A phenylalanine near the N terminus of the target, a tRNA (guanine-N(7)-)-methyltransferase from Verrucomicrobiota, marked a hydrophobic patch at one end of the binding site. At the other end lay a tryptophan and a stretch rich in histidine and basic residues. The starting design, a 64-residue minibinder, spanned the site with three helices. All structures and binding outcomes here were computed, and none was measured.

Target sequence: MYPDFKAVIGERRRALTDFLAQALGPAPSFVWEVGCGHGHFLTAYAEAHTREPCIGVDLASDRIARAMRKRNRSGLAHLHFVQGDARLFLDAVPPGVSISSVFILFPDPWPKLRHHKHRIIQPAFLTQLRPKVREGARIYLRTDFEPYFEDARLTFLEHPQWRLVDEAWPFEYETVFQQRAATHCSLIAAPR

Starting binder: QEFTINELFLIYLRMADKDSKMASYFSNLVELLEQDDLAGAVALLKEMAEDMGDPDFFDRQRNR

Here is the predicted structure of the unmutated complex.
């Protein structure tokens, strides 16, 4: 028996729409972490930032299961984690709601040349994201893999809807990945 | 033998069930299938088979 591709994708999109409706309530904006992993960063961020919902997405269900246990222990009502694809997540963001900050921390580096199309920082992703962010929004990218960082930096520089800005990093917290890395590279982008 | 969109999606689901790292290919596979780019989807699934260490996996699906 074959799965119905369109039905499966539609169901996943509807599930994200329902999740966002419940997580956001009447909130007009939220903080988004793409590839939130086990939820260490966003939980710490949400403890310090209580005025808008904080939502993390990850493709890996086992990572989200751990993130949800961490969220439940925290008791933070504005902190949410969901399993899903980041591009489907963006499609599911309700009209009238905007993203105030996007955190992309230690994304999968995909080091082989043939795999670069799978990296999250792509022109198409940035184009899809642009109408969903509020005025004054920021993308925060951090990685320990310098070749990816340089490719991402060029992608932002060449993108007509985004610009790099020289600002202080908004919130320092050492994740498991950050604790393992001897150094890291960071950039901040703003909508044009 | 030509595959349908649903057959190619089933092959992806089998790979993702066998090797959880294959879930990382989801966005690109979905984009190809939504564009009806079946040749691109076949090429991506063959790439995935190599990356999971089973380069013949896709061809075995042909015989069902």
């Amino acid at each position: 028996m074959y799965p119905d591709f369109k039905a499966v994708i539609g169901e996943r999109r509807r599930a994200l729409t329902d999740f966002l409706a419940q997580a956001l309530g009447p909130a007009p904006s939220f903080v988004w972490e793409v590839g939130c992993g086990h939820g260490h960063f966003l939980t710490a961020y949400a403890e310090a930032h209580t005025r808008e919902p904080c939502i993390g997405v990850d493709l890996a269900s086992d990572r989200i299961a751990r993130a949800m246990r961490k969220r439940n222990r925290s008791g933070l009502a504005h902190l949410h984690f969901v399993q899903g694809d980041a591009r489907l997540f963006l499609d599911a963001v309700p009209p009238g709601v905007s993203i105030s900050s996007v955190f992309i921390l230690f994304p999968d580096p995909w080091p082989k040349l043939r795999h670069h199309k799978h990296r999250i920082i792509q022109p198409a992703f940035l184009t899809q994201l642009r109408p969903k962010v509020r005025e004054g929004a920021r993308i925060y990218l951090r990685t320990d893999f310098e070749p990816y960082f340089e490719d991402a930096r060029l992608t932002f520089l060449e993108h007509p809807q985004w610009r790099l800005v020289d600002e202080a990093w908004p919130f320092e917290y050492e994740t498991v990945f950050q604790q393992r890395a001897a150094t890291h590279c960071s950039l901040i982008a703003a909508p044009r | 033998q030509e595959f349908t969109i649903n057959e190619l999606f089933l092959i992806y689901l089998r790979m993702a069930d066998k090797d959880s790292k294959m879930a990382s290919y989801f966005s690109n596979l979905v984009e190809l299938l939504e564009q009806d780019d079946l040749a691109g989807a076949v090429a991506l699934l063959k790439e995935m088979a190599e990356d999971m260490g089973d380069p013949d996996f896709f061809d075995r699906q042909r015989n069902r």

The first variant, Y25H+E50G, underperformed the starting design in silico. In binder helix 2, Tyr25 had rested against target Trp110 and His118; the smaller histidine hydrogen-bonded to His118 but lost Trp110. In helix 3, glycine removed the salt bridge from binder Glu50 to target Arg114. Either loss could have mattered, and the starting design remained the incumbent.

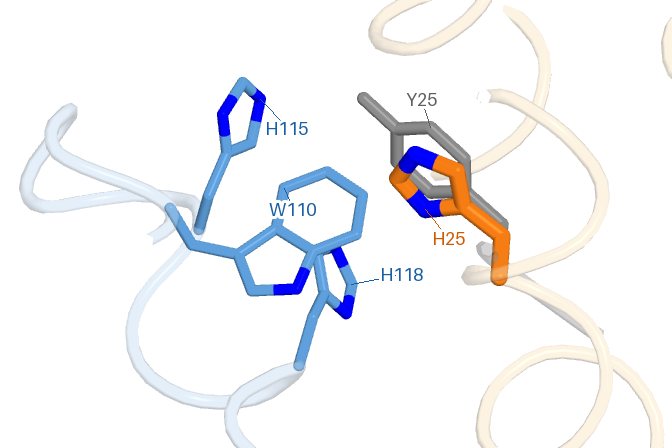
Y25H is shown with the old side chain in gray, the new one in orange, and target Trp110, His115 and His118 in blue. Only one of the repeated predictions is pictured each time, with dashes for its possible hydrogen bonds; the text follows the consensus of the predictions, so the two can differ.

L10G was predicted to be helpful and became the incumbent. Leu10, in binder helix 1, had lain against target Tyr2 and Pro3, whereas glycine only grazed Pro3. The salt bridge between binder Glu50 and target Arg114 also disappeared. These losses did not explain the gain, though a bulky side chain may have fitted awkwardly beside the target's N-terminal loop.

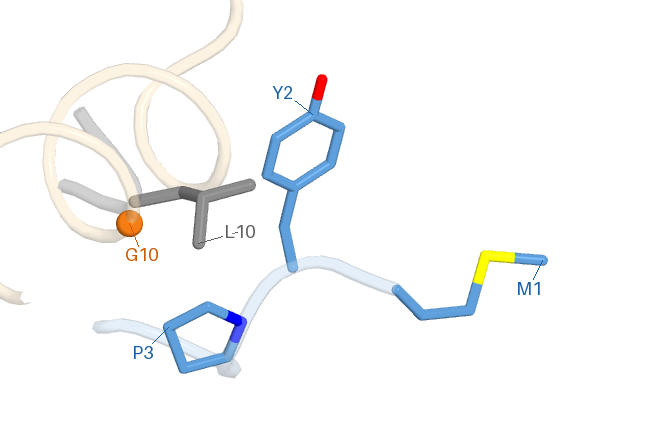
L10G is shown beside target Met1, Tyr2 and Pro3.

F26I+L44Y underperformed the new incumbent in silico. Phe26, in binder helix 2, had reached target Ile9, Arg12, Leu59, Asp85 and Leu88, of which isoleucine kept only Asp85. In helix 3, Tyr44 turned leucine's marginal contact with target Lys117 and His118 into packing and added a hydrogen bond to His118, while binder Tyr25 lost target Trp110. Removing the broad phenyl ring probably cost more than the tyrosine returned, but the edits were not separated.

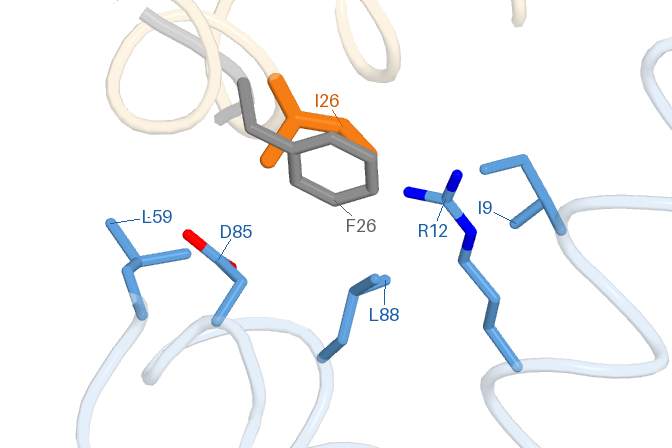
F26I is shown among target Ile9, Arg12, Leu59, Asp85 and Leu88.

The pair Y25W+E47R was predicted to be very harmful. Binder Trp25 met the same target residues as tyrosine had, Trp110 and His118. In helix 3, replacing Glu47 broke a salt bridge to target Lys117 and left an arginine skimming target Arg114. Binder Asn28 also lost its hydrogen bond to the Lys117 backbone. A positive charge facing this basic stretch was a plausible cause, although the larger ring may have contributed.

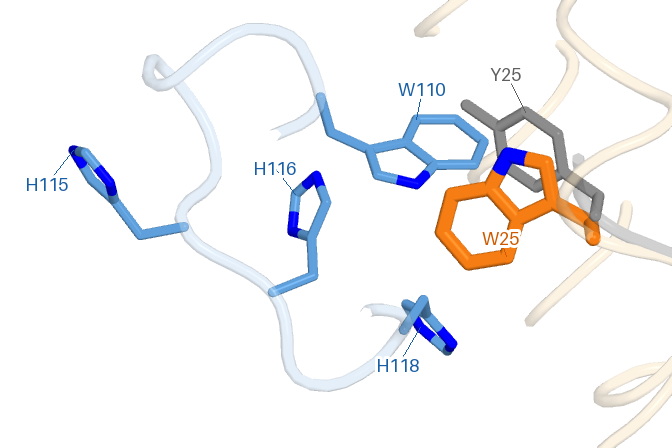
Y25W is shown with target Trp110, His115, His116 and His118.

R14Q+E47D was predicted to be harmless, with no gain to displace the incumbent. Gln14, in binder helix 1, gave up arginine's faint contact with target Tyr2. Binder Asp47 formed its salt bridge with target Arg114 instead of Lys117 and hydrogen-bonded to target His115, while helix 2 shed some contacts nearby. The basic stretch seemed able to accommodate a shorter acid by offering it another partner.

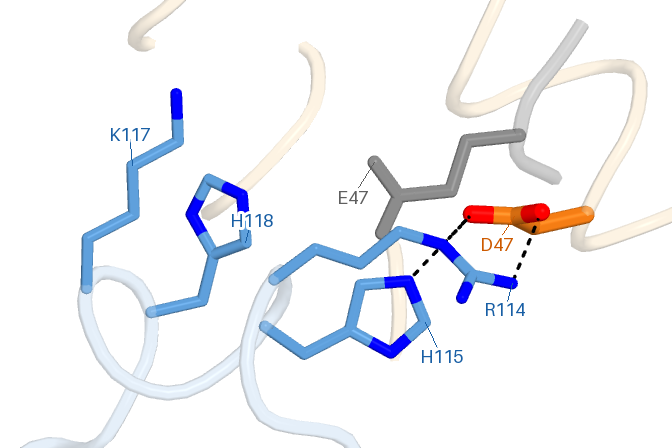
E47D is shown near target Arg114, His115, Lys117 and His118.

E7W ran level with the incumbent in silico and was not kept. Like glutamate, tryptophan at this helix 1 position leaned on target Tyr2, and it added a hydrogen bond there. Elsewhere, gains and losses may have cancelled: binder Ser20 gained a hydrogen bond to target Arg63, for example, while binder Leu13 came away from target Pro3.

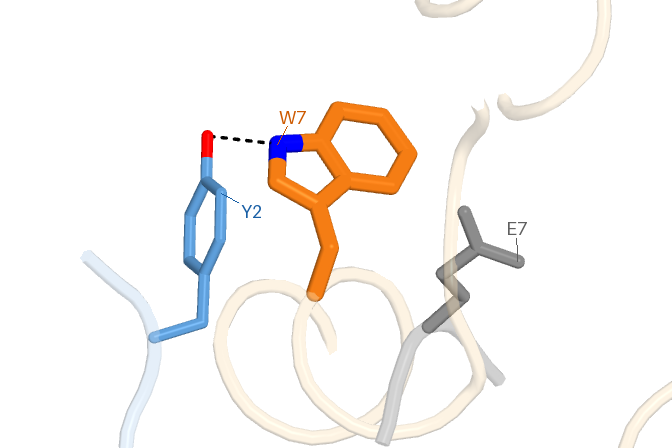
E7W is shown next to target Tyr2.

F9H+S24T underperformed by a wide margin in silico. The variant could not be placed reliably on the target, so its contacts were unknown. In the incumbent, binder Phe9 had nestled against target Phe5 and Val8, and binder Ser24 against target Trp110. A polar histidine may have suited the hydrophobic patch poorly, and a branched threonine may have crowded the tryptophan.

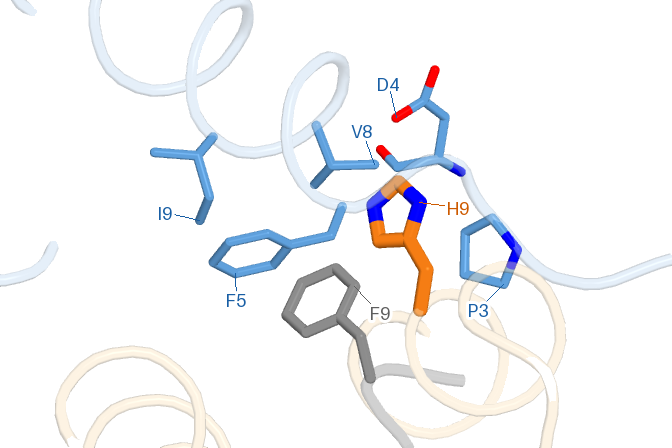
F9H is laid onto the earlier design's pose, with target Pro3, Asp4, Phe5, Val8 and Ile9.

A23L+N28T outperformed the incumbent in silico, and both helix 2 edits were carried forward. Binder Ala23 had scarcely reached target Leu59, whereas leucine settled against target Ala60. Binder Thr28 kept asparagine's hydrogen bond and packing with target His118, though in this model it lacked the bond to the Lys117 backbone. Binder Glu34 also gained a salt bridge to target Arg13. Added nonpolar contact was a reasonable explanation, but neither edit was tried alone.

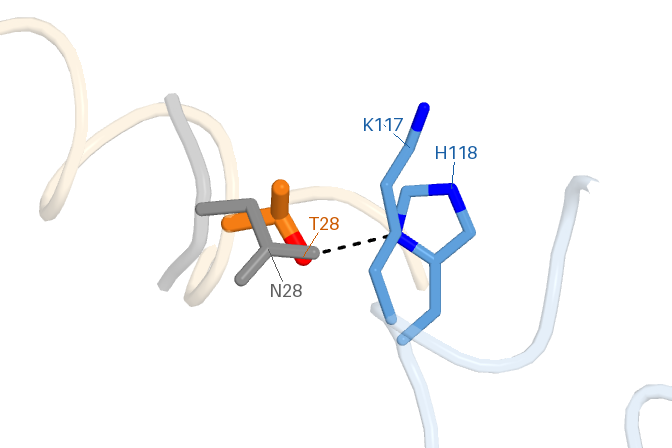
N28T is shown with target Lys117 and His118.

I5T+S24G was predicted to be harmless but no better, and the incumbent stood. In binder helix 1, threonine preserved isoleucine's contact with target Phe5, perhaps through its methyl group. Binder Ser24 had by now been hydrogen-bonding to target Asp108 as well as touching Trp110; glycine only brushed target Trp110 and His118. Those serine contacts therefore appeared dispensable.

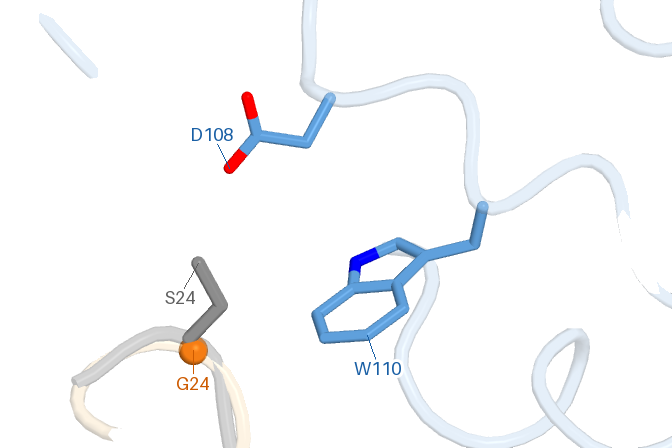
S24G is shown beside target Asp108 and Trp110.

With I5T+K18A, the design underperformed severely in silico, and no trustworthy binding arrangement emerged. Binder Ile5 had contacted target Phe5, while Lys18, later in helix 1, had no stable partner on the target. Because I5T had been tolerated in the previous variant, suspicion fell on K18A or on the combination. The contacts did not account for so large a drop.

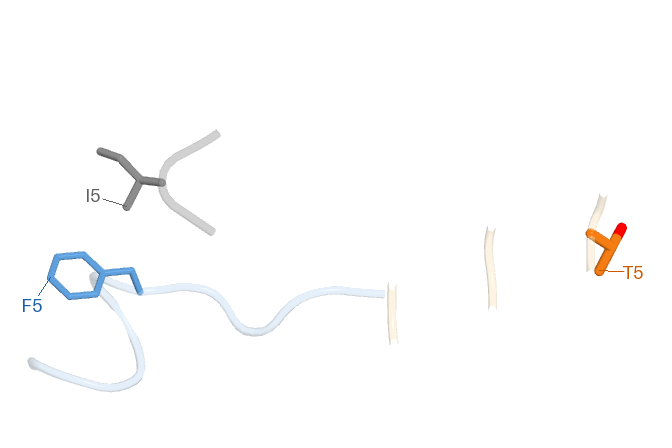
I5T is laid onto the earlier design's pose, next to target Phe5.

M15A+S24G was predicted to be helpful, and both edits entered the incumbent. Neither methionine nor alanine at binder position 15, in helix 1, made lasting contact with the target. Binder Gly24 again gave up the hydrogen bond to target Asp108 and kept only glancing contact with Trp110 and His118. Since S24G had brought no gain alongside I5T, M15A may have contributed, perhaps through the binder's own fold. Nothing in the contacts explained the improvement.

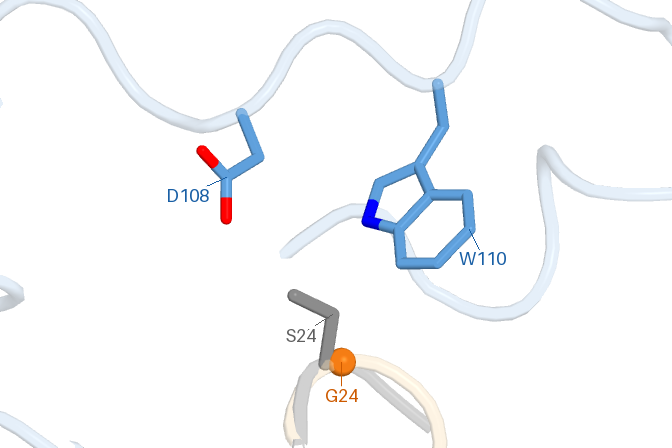
S24G is shown with target Asp108 and Trp110.

On its own, F26H was predicted to be harmful. Binder Phe26 had lain against target Arg12, Leu59 and Asp85. Histidine retained packing with Leu59 and Asp85 and made hydrogen bonds to Arg12 and Asp85, which may not have repaid the cost of taking a polar ring out of water. Together with the earlier isoleucine variant, this suggested a preference for a large, flat, nonpolar side chain.

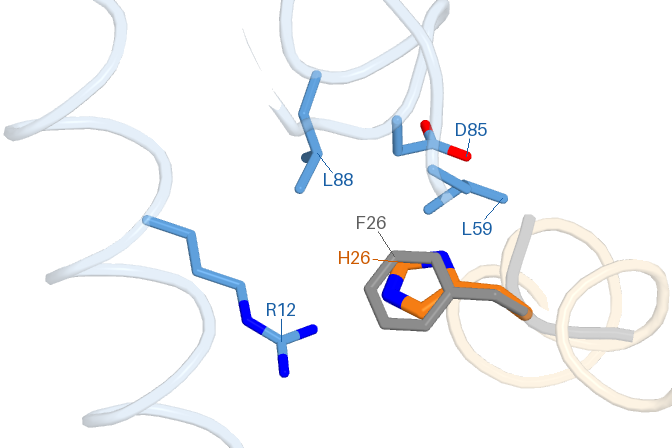
F26H is shown among target Arg12, Leu59, Asp85 and Leu88.

K21I heavily underperformed the incumbent in silico, leaving the binder's position on the target uncertain. Lys21, early in binder helix 2, had made only slight contact with target Trp110, too little to explain the result. Replacing a flexible, charged side chain with a branched hydrophobic one may have disturbed the helix or its approach to the target.

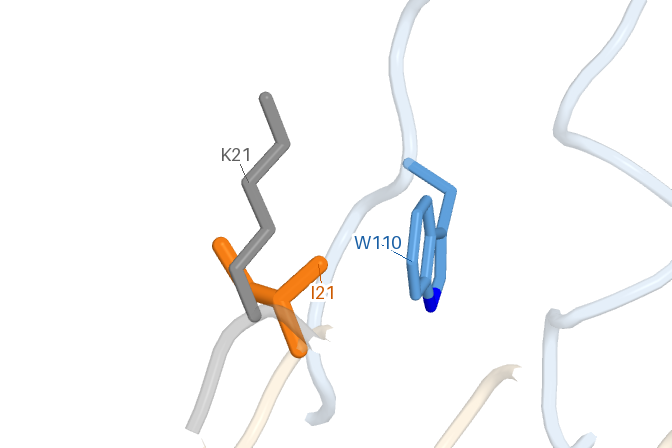
K21I is laid onto the earlier design's pose, beside target Trp110.

D17T matched the incumbent in silico and was set aside. The hydrogen bond from Asp17, in binder helix 1, to target Ser61 vanished, and threonine found no steady partner. Binder Arg14 meanwhile gained a hydrogen bond to target Tyr2. Either this compensated or the bond to Ser61 had been worth little.

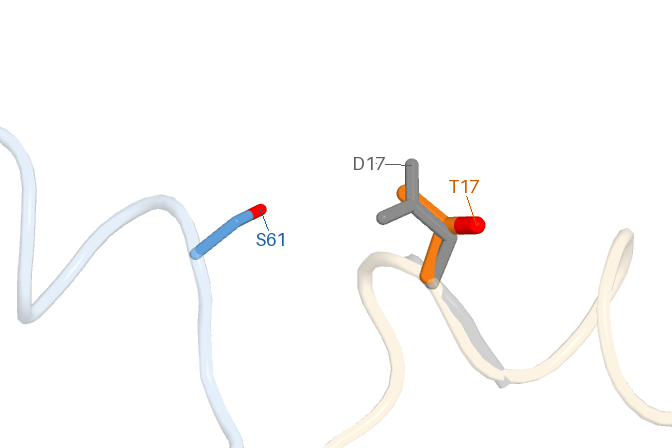
D17T is shown near target Ser61.

F9I was predicted to be harmful. In helix 1, binder Phe9 had covered target Phe5, Val8 and Ile9, but its replacement reached only Phe5. Binder Val30 also shifted from target Ile9 to Leu88. Hydrophobic character alone was apparently not enough, and this patch seemed to need the ring's reach too.

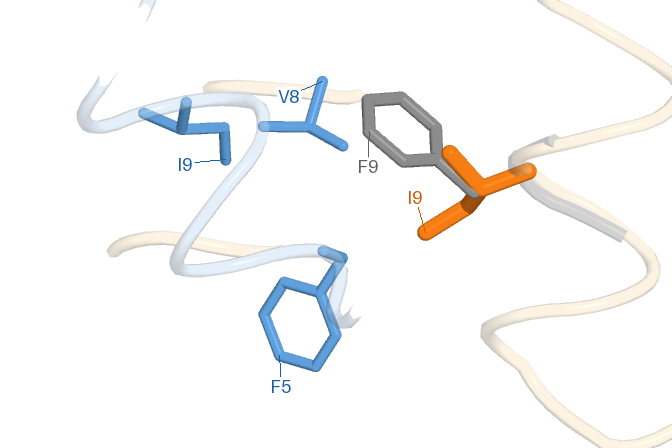
F9I is shown against target Phe5, Val8 and Ile9.

The best design overall carried L10G+M15A+A23L+S24G+N28T. It far outperformed the starting design in silico, and its interface was predicted with confidence.

Final binder: QEFTINELFGIYLRAADKDSKMLGYFSTLVELLEQDDLAGAVALLKEMAEDMGDPDFFDRQRNR

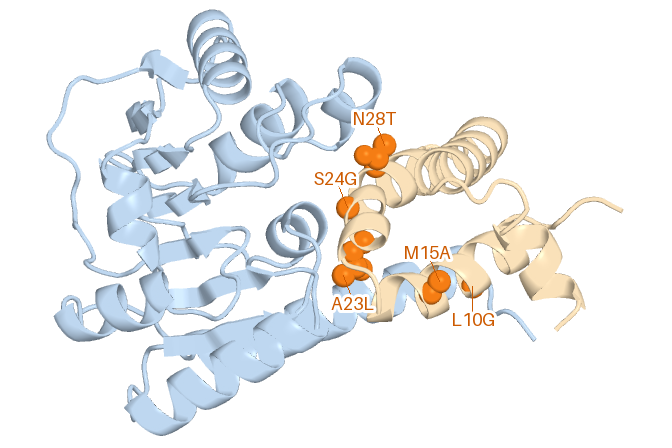
The whole final complex is shown with the target in pale blue, the binder in pale orange, and side chains that differ from the start as orange spheres.

For this target, the predictions favored phenylalanine at binder position 9, against target Phe5, Val8 and Ile9, and at position 26, against target Arg12, Leu59 and Asp85. Binder Ile5, Val30, Leu33 and Leu38 completed the hydrophobic cover over target Phe5 and Ile9. The best design also set Leu23 against target Leu59 and Ala60, Tyr25 against target Trp110 and His118, and a hydrogen-bonding Thr28 against target Lys117 and His118, although these positions were only edited in pairs. Acidic side chains complemented the basic surface, with binder Glu31, Glu34, Asp36, Glu47 and Asp51 meeting target Arg87, Arg13, Lys6, Lys117 and Arg114, respectively.

Small residues were favored at binder position 10 and, jointly, at 15 and 24. The predictions argued against histidine or isoleucine in place of either interface phenylalanine, and against isoleucine at binder position 21. On the less direct evidence of paired edits, they also disfavored a positive charge at binder position 47 and the loss of binder Lys18.